Client: My target is a LytTR family transcriptional regulator from Cytophagia, possibly just one domain of it.

Target sequence: MAIVLASKSLISYDTLLSEQGFFRIHHSYLINLTHLKAFVRSEGGAVKMINGDLLPVSRQKKGELMERFL

Starting minibinder: PERLEAALQRFLELTERMPEVRESYQERIREAFRRAAEEAEDEEDEDFEFEVPVSEEEERMLRAEQEIGDEITAALN

Predicted complex (target, then binder):
Amino acid sequence: MAIVLASKSLISYDTLLSEQGFFRIHHSYLINLTHLKAFVRSEGGAVKMINGDLLPVSRQKKGELMERFL
Amino acid sequence: PERLEAALQRFLELTERMPEVRESYQERIREAFRRAAEEAEDEEDEDFEFEVPVSEEEERMLRAEQEIGDEITAALN
Repeated sequence: MAIVLASKSLISYDTLLSEQGFFRIHHSYLINLTHLKAFVRSEGGAVKMINGDLLPVSRQKKGELMERFL
Repeated sequence: PERLEAALQRFLELTERMPEVRESYQERIREAFRRAAEEAEDEEDEDFEFEVPVSEEEERMLRAEQEIGDEITAALN
């Protein structure tokens, strides 16, 4: 699942949610990695969430995701 | 803030109900990423892709968590 933050800071919840398996892919998006359904090649790489959301991932964030799981 | 904390508490409680199912799916995701990372270490310019198979039990768990995630997003906005 992706949590969309509007006026509240992601920073105040990053540590708590990171301990629960969330990963920040965008200044407004924090995704739950347990809900990842697929990684797709289109547009240089994107994550598909279990609910059907397709979120683009930059080359830098793709590297960070791979390191997160090593 | 009270809505956000309540939703986070319910999320944490839900994740504790089926720890074996959750951990099994998490491991399958980890293995997919590890395999992709090994391919990247071959120094080839590879775009990779994978899809994680989901059982009915895992899908029910993830769907219940997704509903709470929507509540968390609403509480933050």

What is the site like?

Consultant: It spans helices, strands and loops, mixing hydrophobic target residues such as Phe22, Leu36 and Phe39 with polar ones such as Thr34, His35 and Lys37. All structures and binding outcomes here are computed, not measured. Each mutant is compared with the reference, the best design so far. Mutated residues belong to the binder, and their contact partners to the target.

Client: What about arginine in place of Tyr25 and isoleucine in place of Phe48?

Consultant: Predicted binding is essentially unchanged, so the reference stays. Arg25 preserves the hydrogen bond to the backbone of target Leu36, and Ile48 still rests against Phe39, Lys62 and Met66.

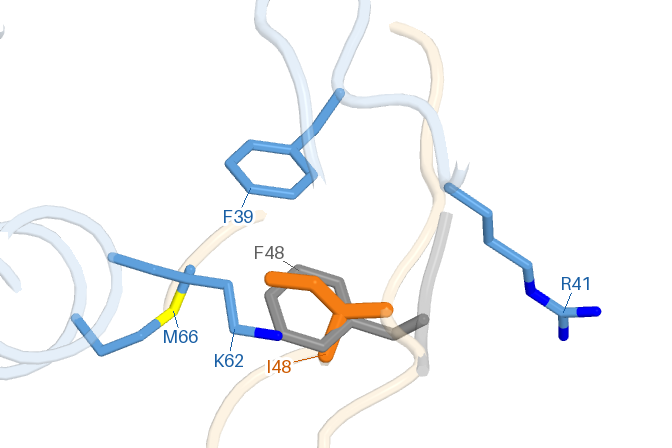
Isoleucine (new, orange) in place of Phe48 (old, gray), with target Phe39 and Met66 (blue). Each close-up shows one of several predicted models, with close polar atoms joined by dashes; the description keeps to bonds found in a majority of the models.

Client: Glutamate in place of Phe48, with isoleucine in place of Val52?

Consultant: Predicted binding is far weaker. No reliable pose emerges, so the new contacts are unknown. A charge probably suits the hydrophobic surface of target Phe39 and Met66 poorly.

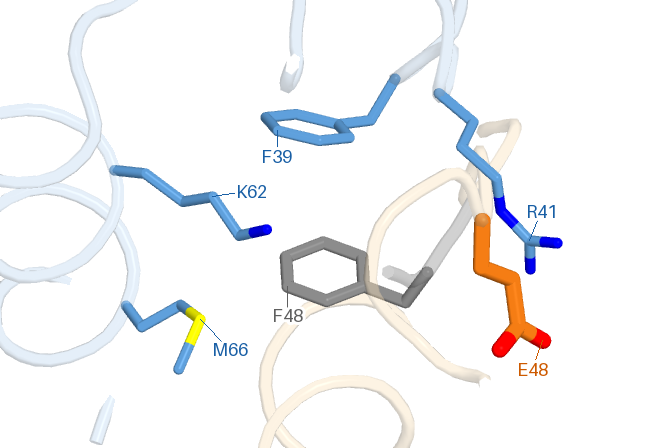
Glutamate in place of Phe48, overlaid on the earlier pose, with target Phe39 and Met66.

Client: Valine in place of Ala40 and tyrosine in place of Phe48?

Consultant: These are predicted to impair binding. Both new side chains lie against target Arg41, and position 48 gives up Phe39, Lys62 and Met66, perhaps because a hydroxyl is costly to bury.

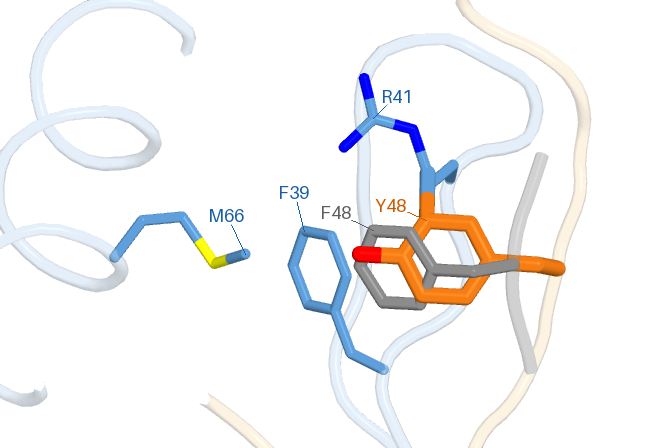
Tyrosine in place of Phe48, old binder overlaid on the new pose, with target Phe39 and Arg41.

Client: Lysine in place of Arg22 and tyrosine in place of Asn77?

Consultant: Predicted binding is weaker. Lys22 lacks arginine's hydrogen bond to target Thr34, while Tyr77 touches Val4 but forfeits asparagine's bonds to the Val4 and Ala6 backbone. Either loss could matter.

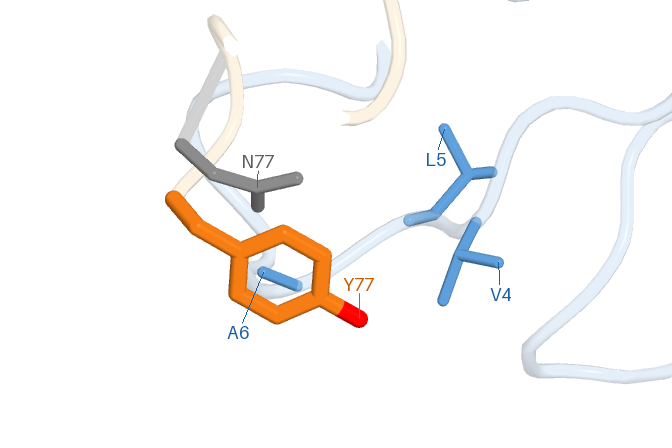
Tyrosine in place of Asn77, with target Val4 and Ala6.

Client: How about serine in place of Leu8 and valine in place of Leu62?

Consultant: The pair is predicted to impair binding greatly. Ser8 loses a glancing contact with target Leu16 and Leu17, and Val62 keeps His35 and Ile50 but no longer reaches Thr34. The smaller side chains probably leave gaps.

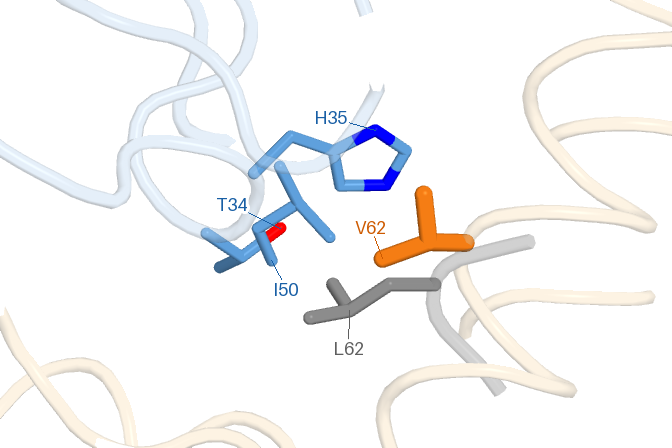
Valine in place of Leu62, with target Thr34, His35 and Ile50.

Client: Glycine in place of Ile29 and valine in place of Glu51?

Consultant: This mutant has weaker predicted binding. Ile29 sits against target Thr34 and Phe69, whereas glycine, with no side chain, only grazes Phe69. Val51 loses the salt bridge to Lys37.

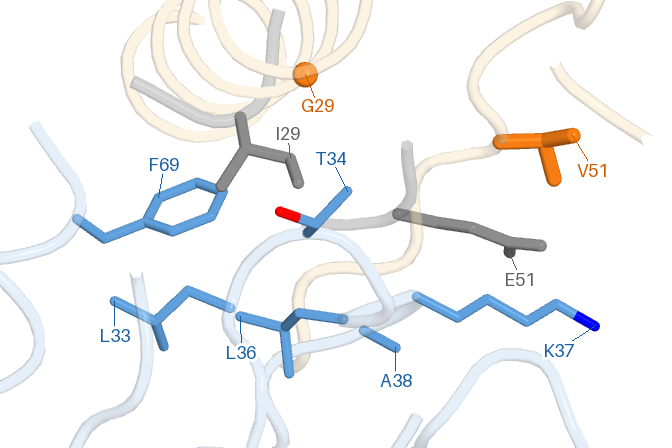
Glycine in place of Ile29 and valine in place of Glu51, with target Lys37 and Phe69.

Client: Serine in place of both Gly69 and Thr73?

Consultant: Predicted binding is stronger, and this becomes the reference. Where glycine only brushes target Met1, Ser69 meets Phe22 and hydrogen-bonds to His35. Position 73 trades Val4 for Leu30, bonding to its backbone. Small hydroxyl side chains seem to fit here, though neither mutation can be credited alone.

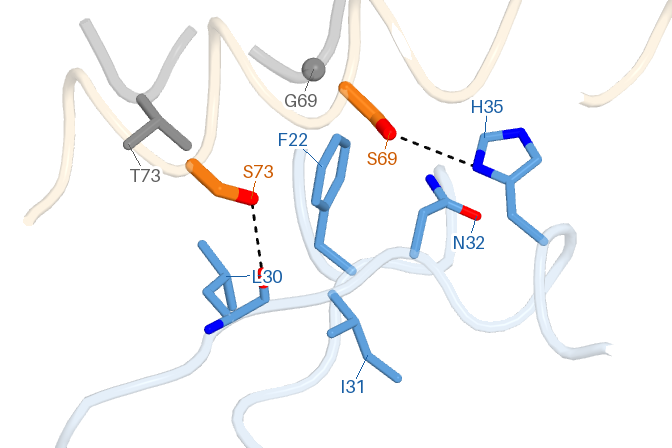
Serine in place of Gly69 and Thr73, old binder overlaid on the new pose, with target Leu30 and His35.

Client: Tryptophan in place of Glu49 and leucine in place of Glu65?

Consultant: They are predicted to impair binding. Trp49 still touches target Arg41, and Leu65 still touches His35, but the hydrogen bonds to both disappear, which may explain the decline.

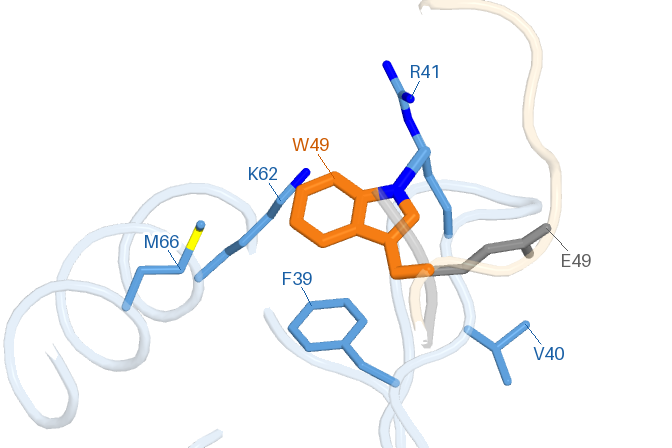
Tryptophan in place of Glu49, with target Val40 and Arg41.

Client: Aspartate in place of Glu46 and alanine in place of Asp47?

Consultant: Predicted binding holds level, and neither is kept. Asp46 gains a backbone hydrogen bond with target Arg41 while Ala47 nearly lets go of it, so the effects may cancel.

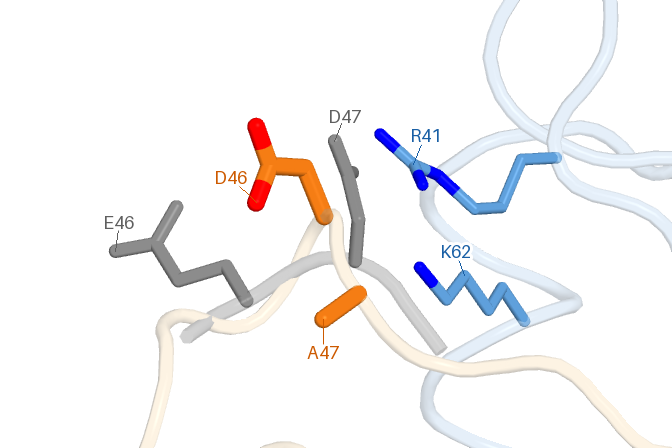
Aspartate in place of Glu46 and alanine in place of Asp47, with target Arg41 and Lys62.

Client: What of leucine in place of Glu49 and phenylalanine in place of Glu59?

Consultant: No real change in binding is predicted, so the reference stands. Leu49 loses a hydrogen bond but stays against target Val40 and Arg41, and Phe59 touches Ile50 as glutamate does.

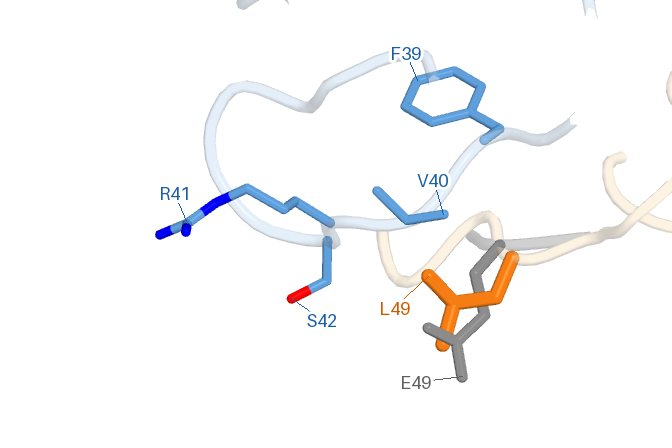
Leucine in place of Glu49, with target Val40 and Arg41.

Client: Glutamate in place of Leu62 and leucine in place of Gln66?

Consultant: Predicted binding is much weaker, with no dependable pose. In the reference, Leu62 covers target His35 and Ile50, and Gln66 hydrogen-bonds to Asn51. Swapping polar and nonpolar character plausibly spoils both matches.

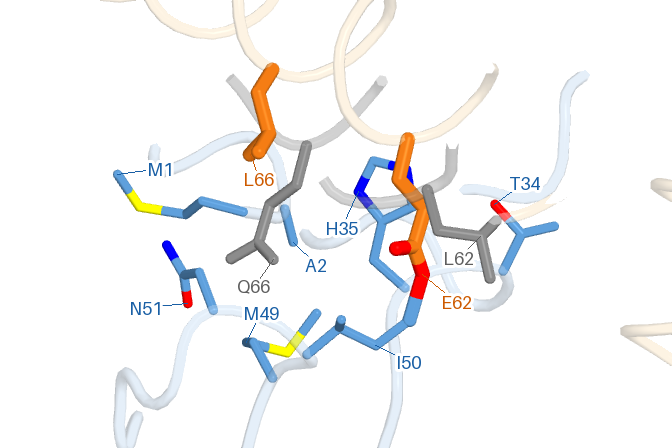
Glutamate in place of Leu62 and leucine in place of Gln66, with target Ile50 and Asn51.

Client: Phenylalanine in place of Ile29 and leucine in place of Glu59?

Consultant: The prediction is weaker binding. Leu59 keeps target Ile50. Phe29 leaves Thr34 for Leu36 and Lys37, while binder Phe33 loses target Leu36 and Leu65, suggesting that the new ring crowds its neighbor.

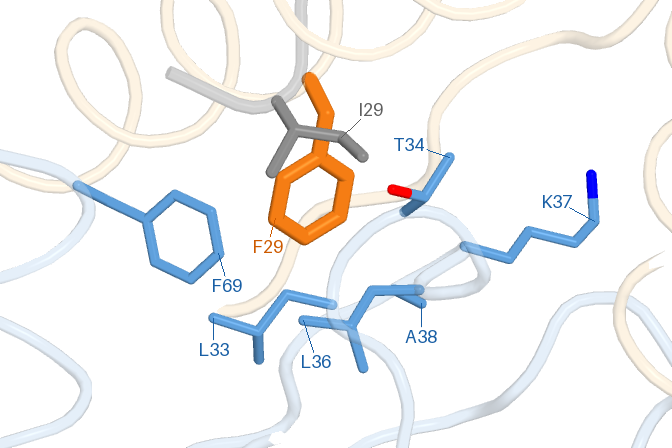
Phenylalanine in place of Ile29, with target Leu36, Lys37 and Phe69.

Client: Isoleucine in place of both Leu8 and Arg22?

Consultant: Together they are predicted to improve binding, and both enter the reference. Ile8 settles against target Tyr13 and Leu17, which leucine only skims, and Ile22 retains Thr34. Closer hydrophobic packing is a plausible reason.

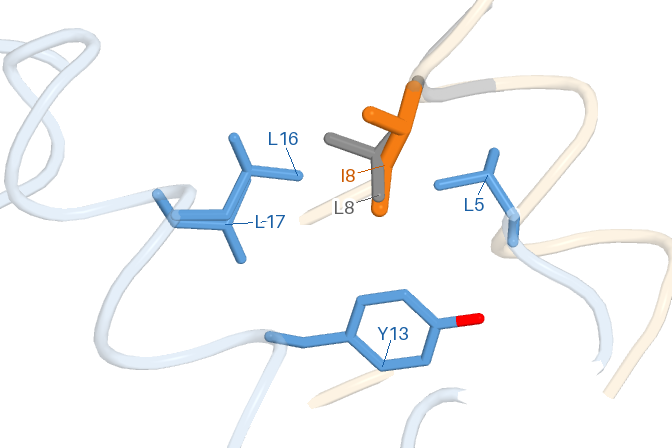
Isoleucine in place of Leu8, with target Tyr13 and Leu17.

Client: Serine in place of Pro1 and isoleucine in place of Phe48?

Consultant: Predicted binding is stronger, making this the reference. Position 1 has no lasting contact either way, and Ile48 keeps target Phe39 and Met66 while losing Lys62. Binder Phe33 gains target Phe39, but the contacts offer no clear explanation, and Ile48 also appears in an earlier neutral mutant.

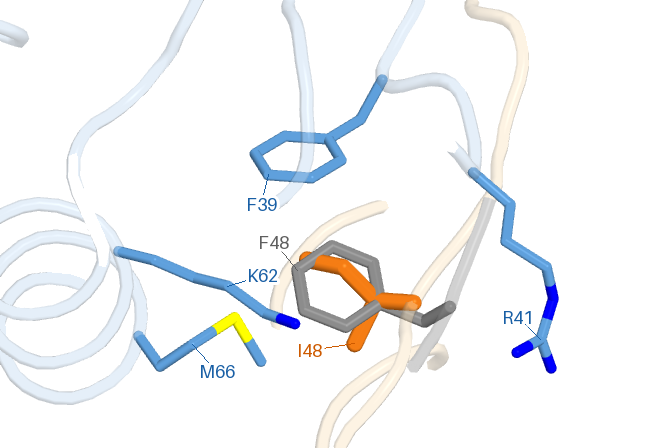
Isoleucine in place of Phe48, with target Phe39, Lys62 and Met66.

Client: Glutamine in place of Ile29 and aspartate in place of Glu46?

Consultant: These are predicted to impair binding sharply. Gln29 hydrogen-bonds to the backbone of target Leu33, Thr34 and Leu36, yet it and binder Phe33 no longer pack against Leu36. The new bonds may not repay that loss. Position 46 switches its backbone bond from Lys62 to Arg41.

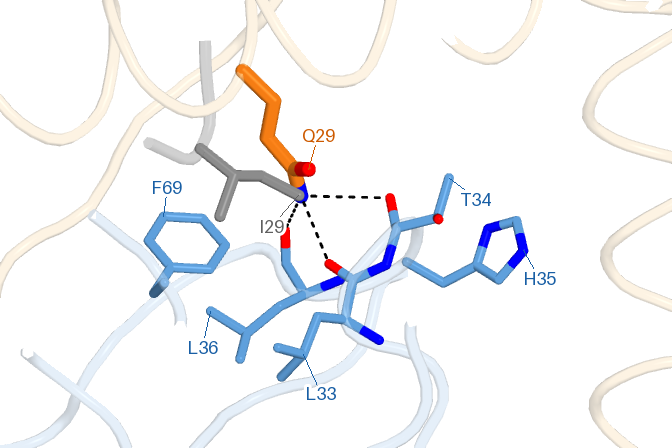
Glutamine in place of Ile29, with target Leu33, Thr34 and Leu36.

Client: Glutamine in place of Ile29, with alanine in place of Arg60?

Consultant: Predicted binding is again far weaker. Position 60 has no stable partner before or after, which points toward Gln29. As it bonds to the backbone of target Leu36, binder Tyr25 loses its own bond there.

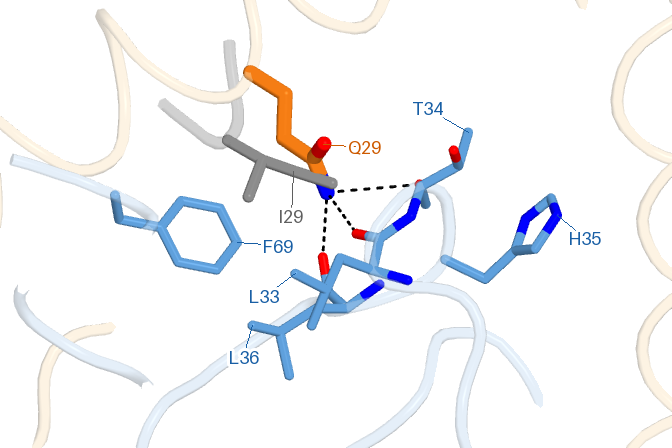
Glutamine in place of Ile29, with target Leu36 and Phe69.

Client: And glutamine in place of Ile29, with proline in place of Glu56?

Consultant: Much weaker binding is predicted. Gln29 brings the same losses around target Leu36. Neither residue at 56 steadily engages the target, though proline could affect its helix.

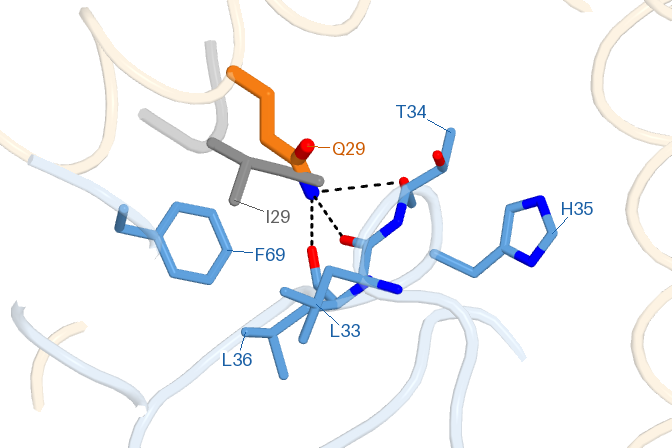
Glutamine in place of Ile29, with target Thr34 and Leu36.

Client: Glutamine in place of Ile29, plus serine in place of Glu65?

Consultant: This is predicted to impair binding, though less severely. Ser65 keeps the hydrogen bond to target His35 without glutamate's packing, and the losses at Leu36 recur. The contacts leave the milder drop unexplained.

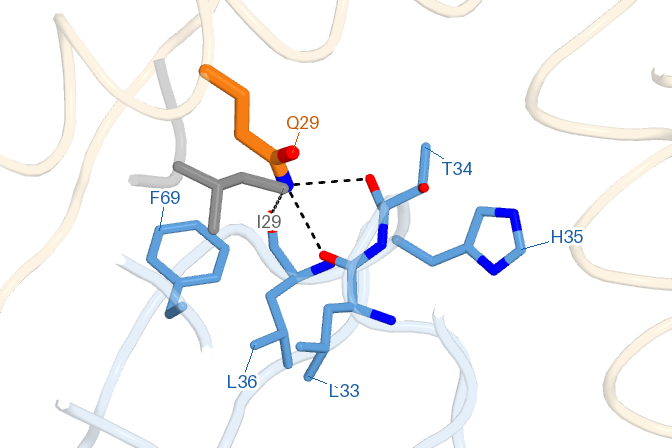
Glutamine in place of Ile29, with target His35 and Leu36.

Client: Glutamine in place of Ile29, alongside alanine in place of Glu67?

Consultant: Predicted binding is far weaker. Position 67 makes no persistent contact in either form, while binder Tyr25 and Phe33 again lose their contacts with target Leu36. The shared glutamine is the likeliest cause.

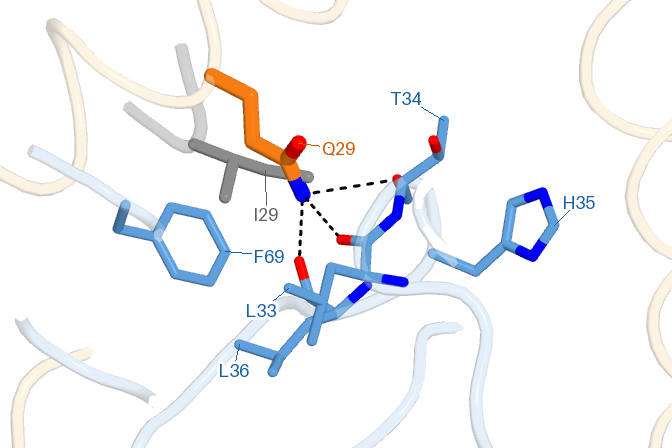
Glutamine in place of Ile29, with target Thr34, Leu36 and Phe69.

Client: Which design comes out best?

Consultant: The one with serine in place of Pro1, Gly69 and Thr73, and isoleucine in place of Leu8, Arg22 and Phe48. Its predicted binding is far stronger than the starting design's, and its interface is modelled with confidence.

Final sequence: SERLEAAIQRFLELTERMPEVIESYQERIREAFRRAAEEAEDEEDEDIEFEVPVSEEEERMLRAEQEISDEISAALN

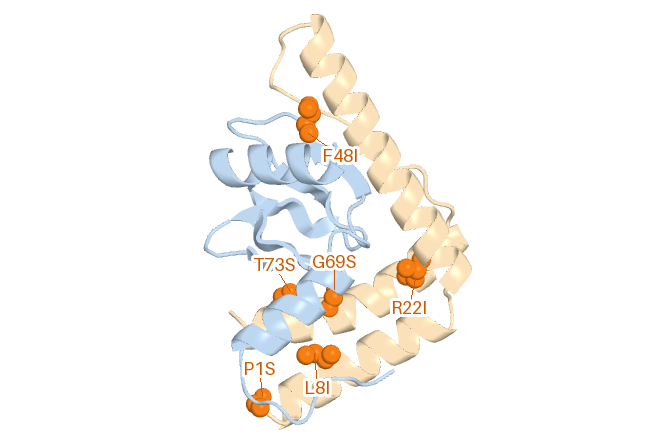
The final complex, with the target pale blue, the binder pale orange and the changed side chains as orange spheres.

Client: So what does this target want from a binder?

Consultant: The predictions favor well-fitted hydrophobic side chains: binder Ile29, Phe33, Ile48 and Phe50 over the target patch of Leu36, Phe39 and Met66, binder Ile8 against target Tyr13 and Leu17, and binder Leu62 against target Ile50. Binder Phe50 and Val52 also pair backbones with the target strand.

They favor polar side chains where hydrogen-bond partners lie within reach: binder Glu65 and Ser69 at target His35, Gln66 at target Asn51, and Ser73 at the backbone of target Leu30.

They disfavor glycine, phenylalanine and especially glutamine at binder position 29, glutamate or tyrosine at 48, and valine or glutamate at 62. Because the mutations come in pairs, these preferences are inferences, but they argue against adding hydrogen bonds at the expense of hydrophobic packing.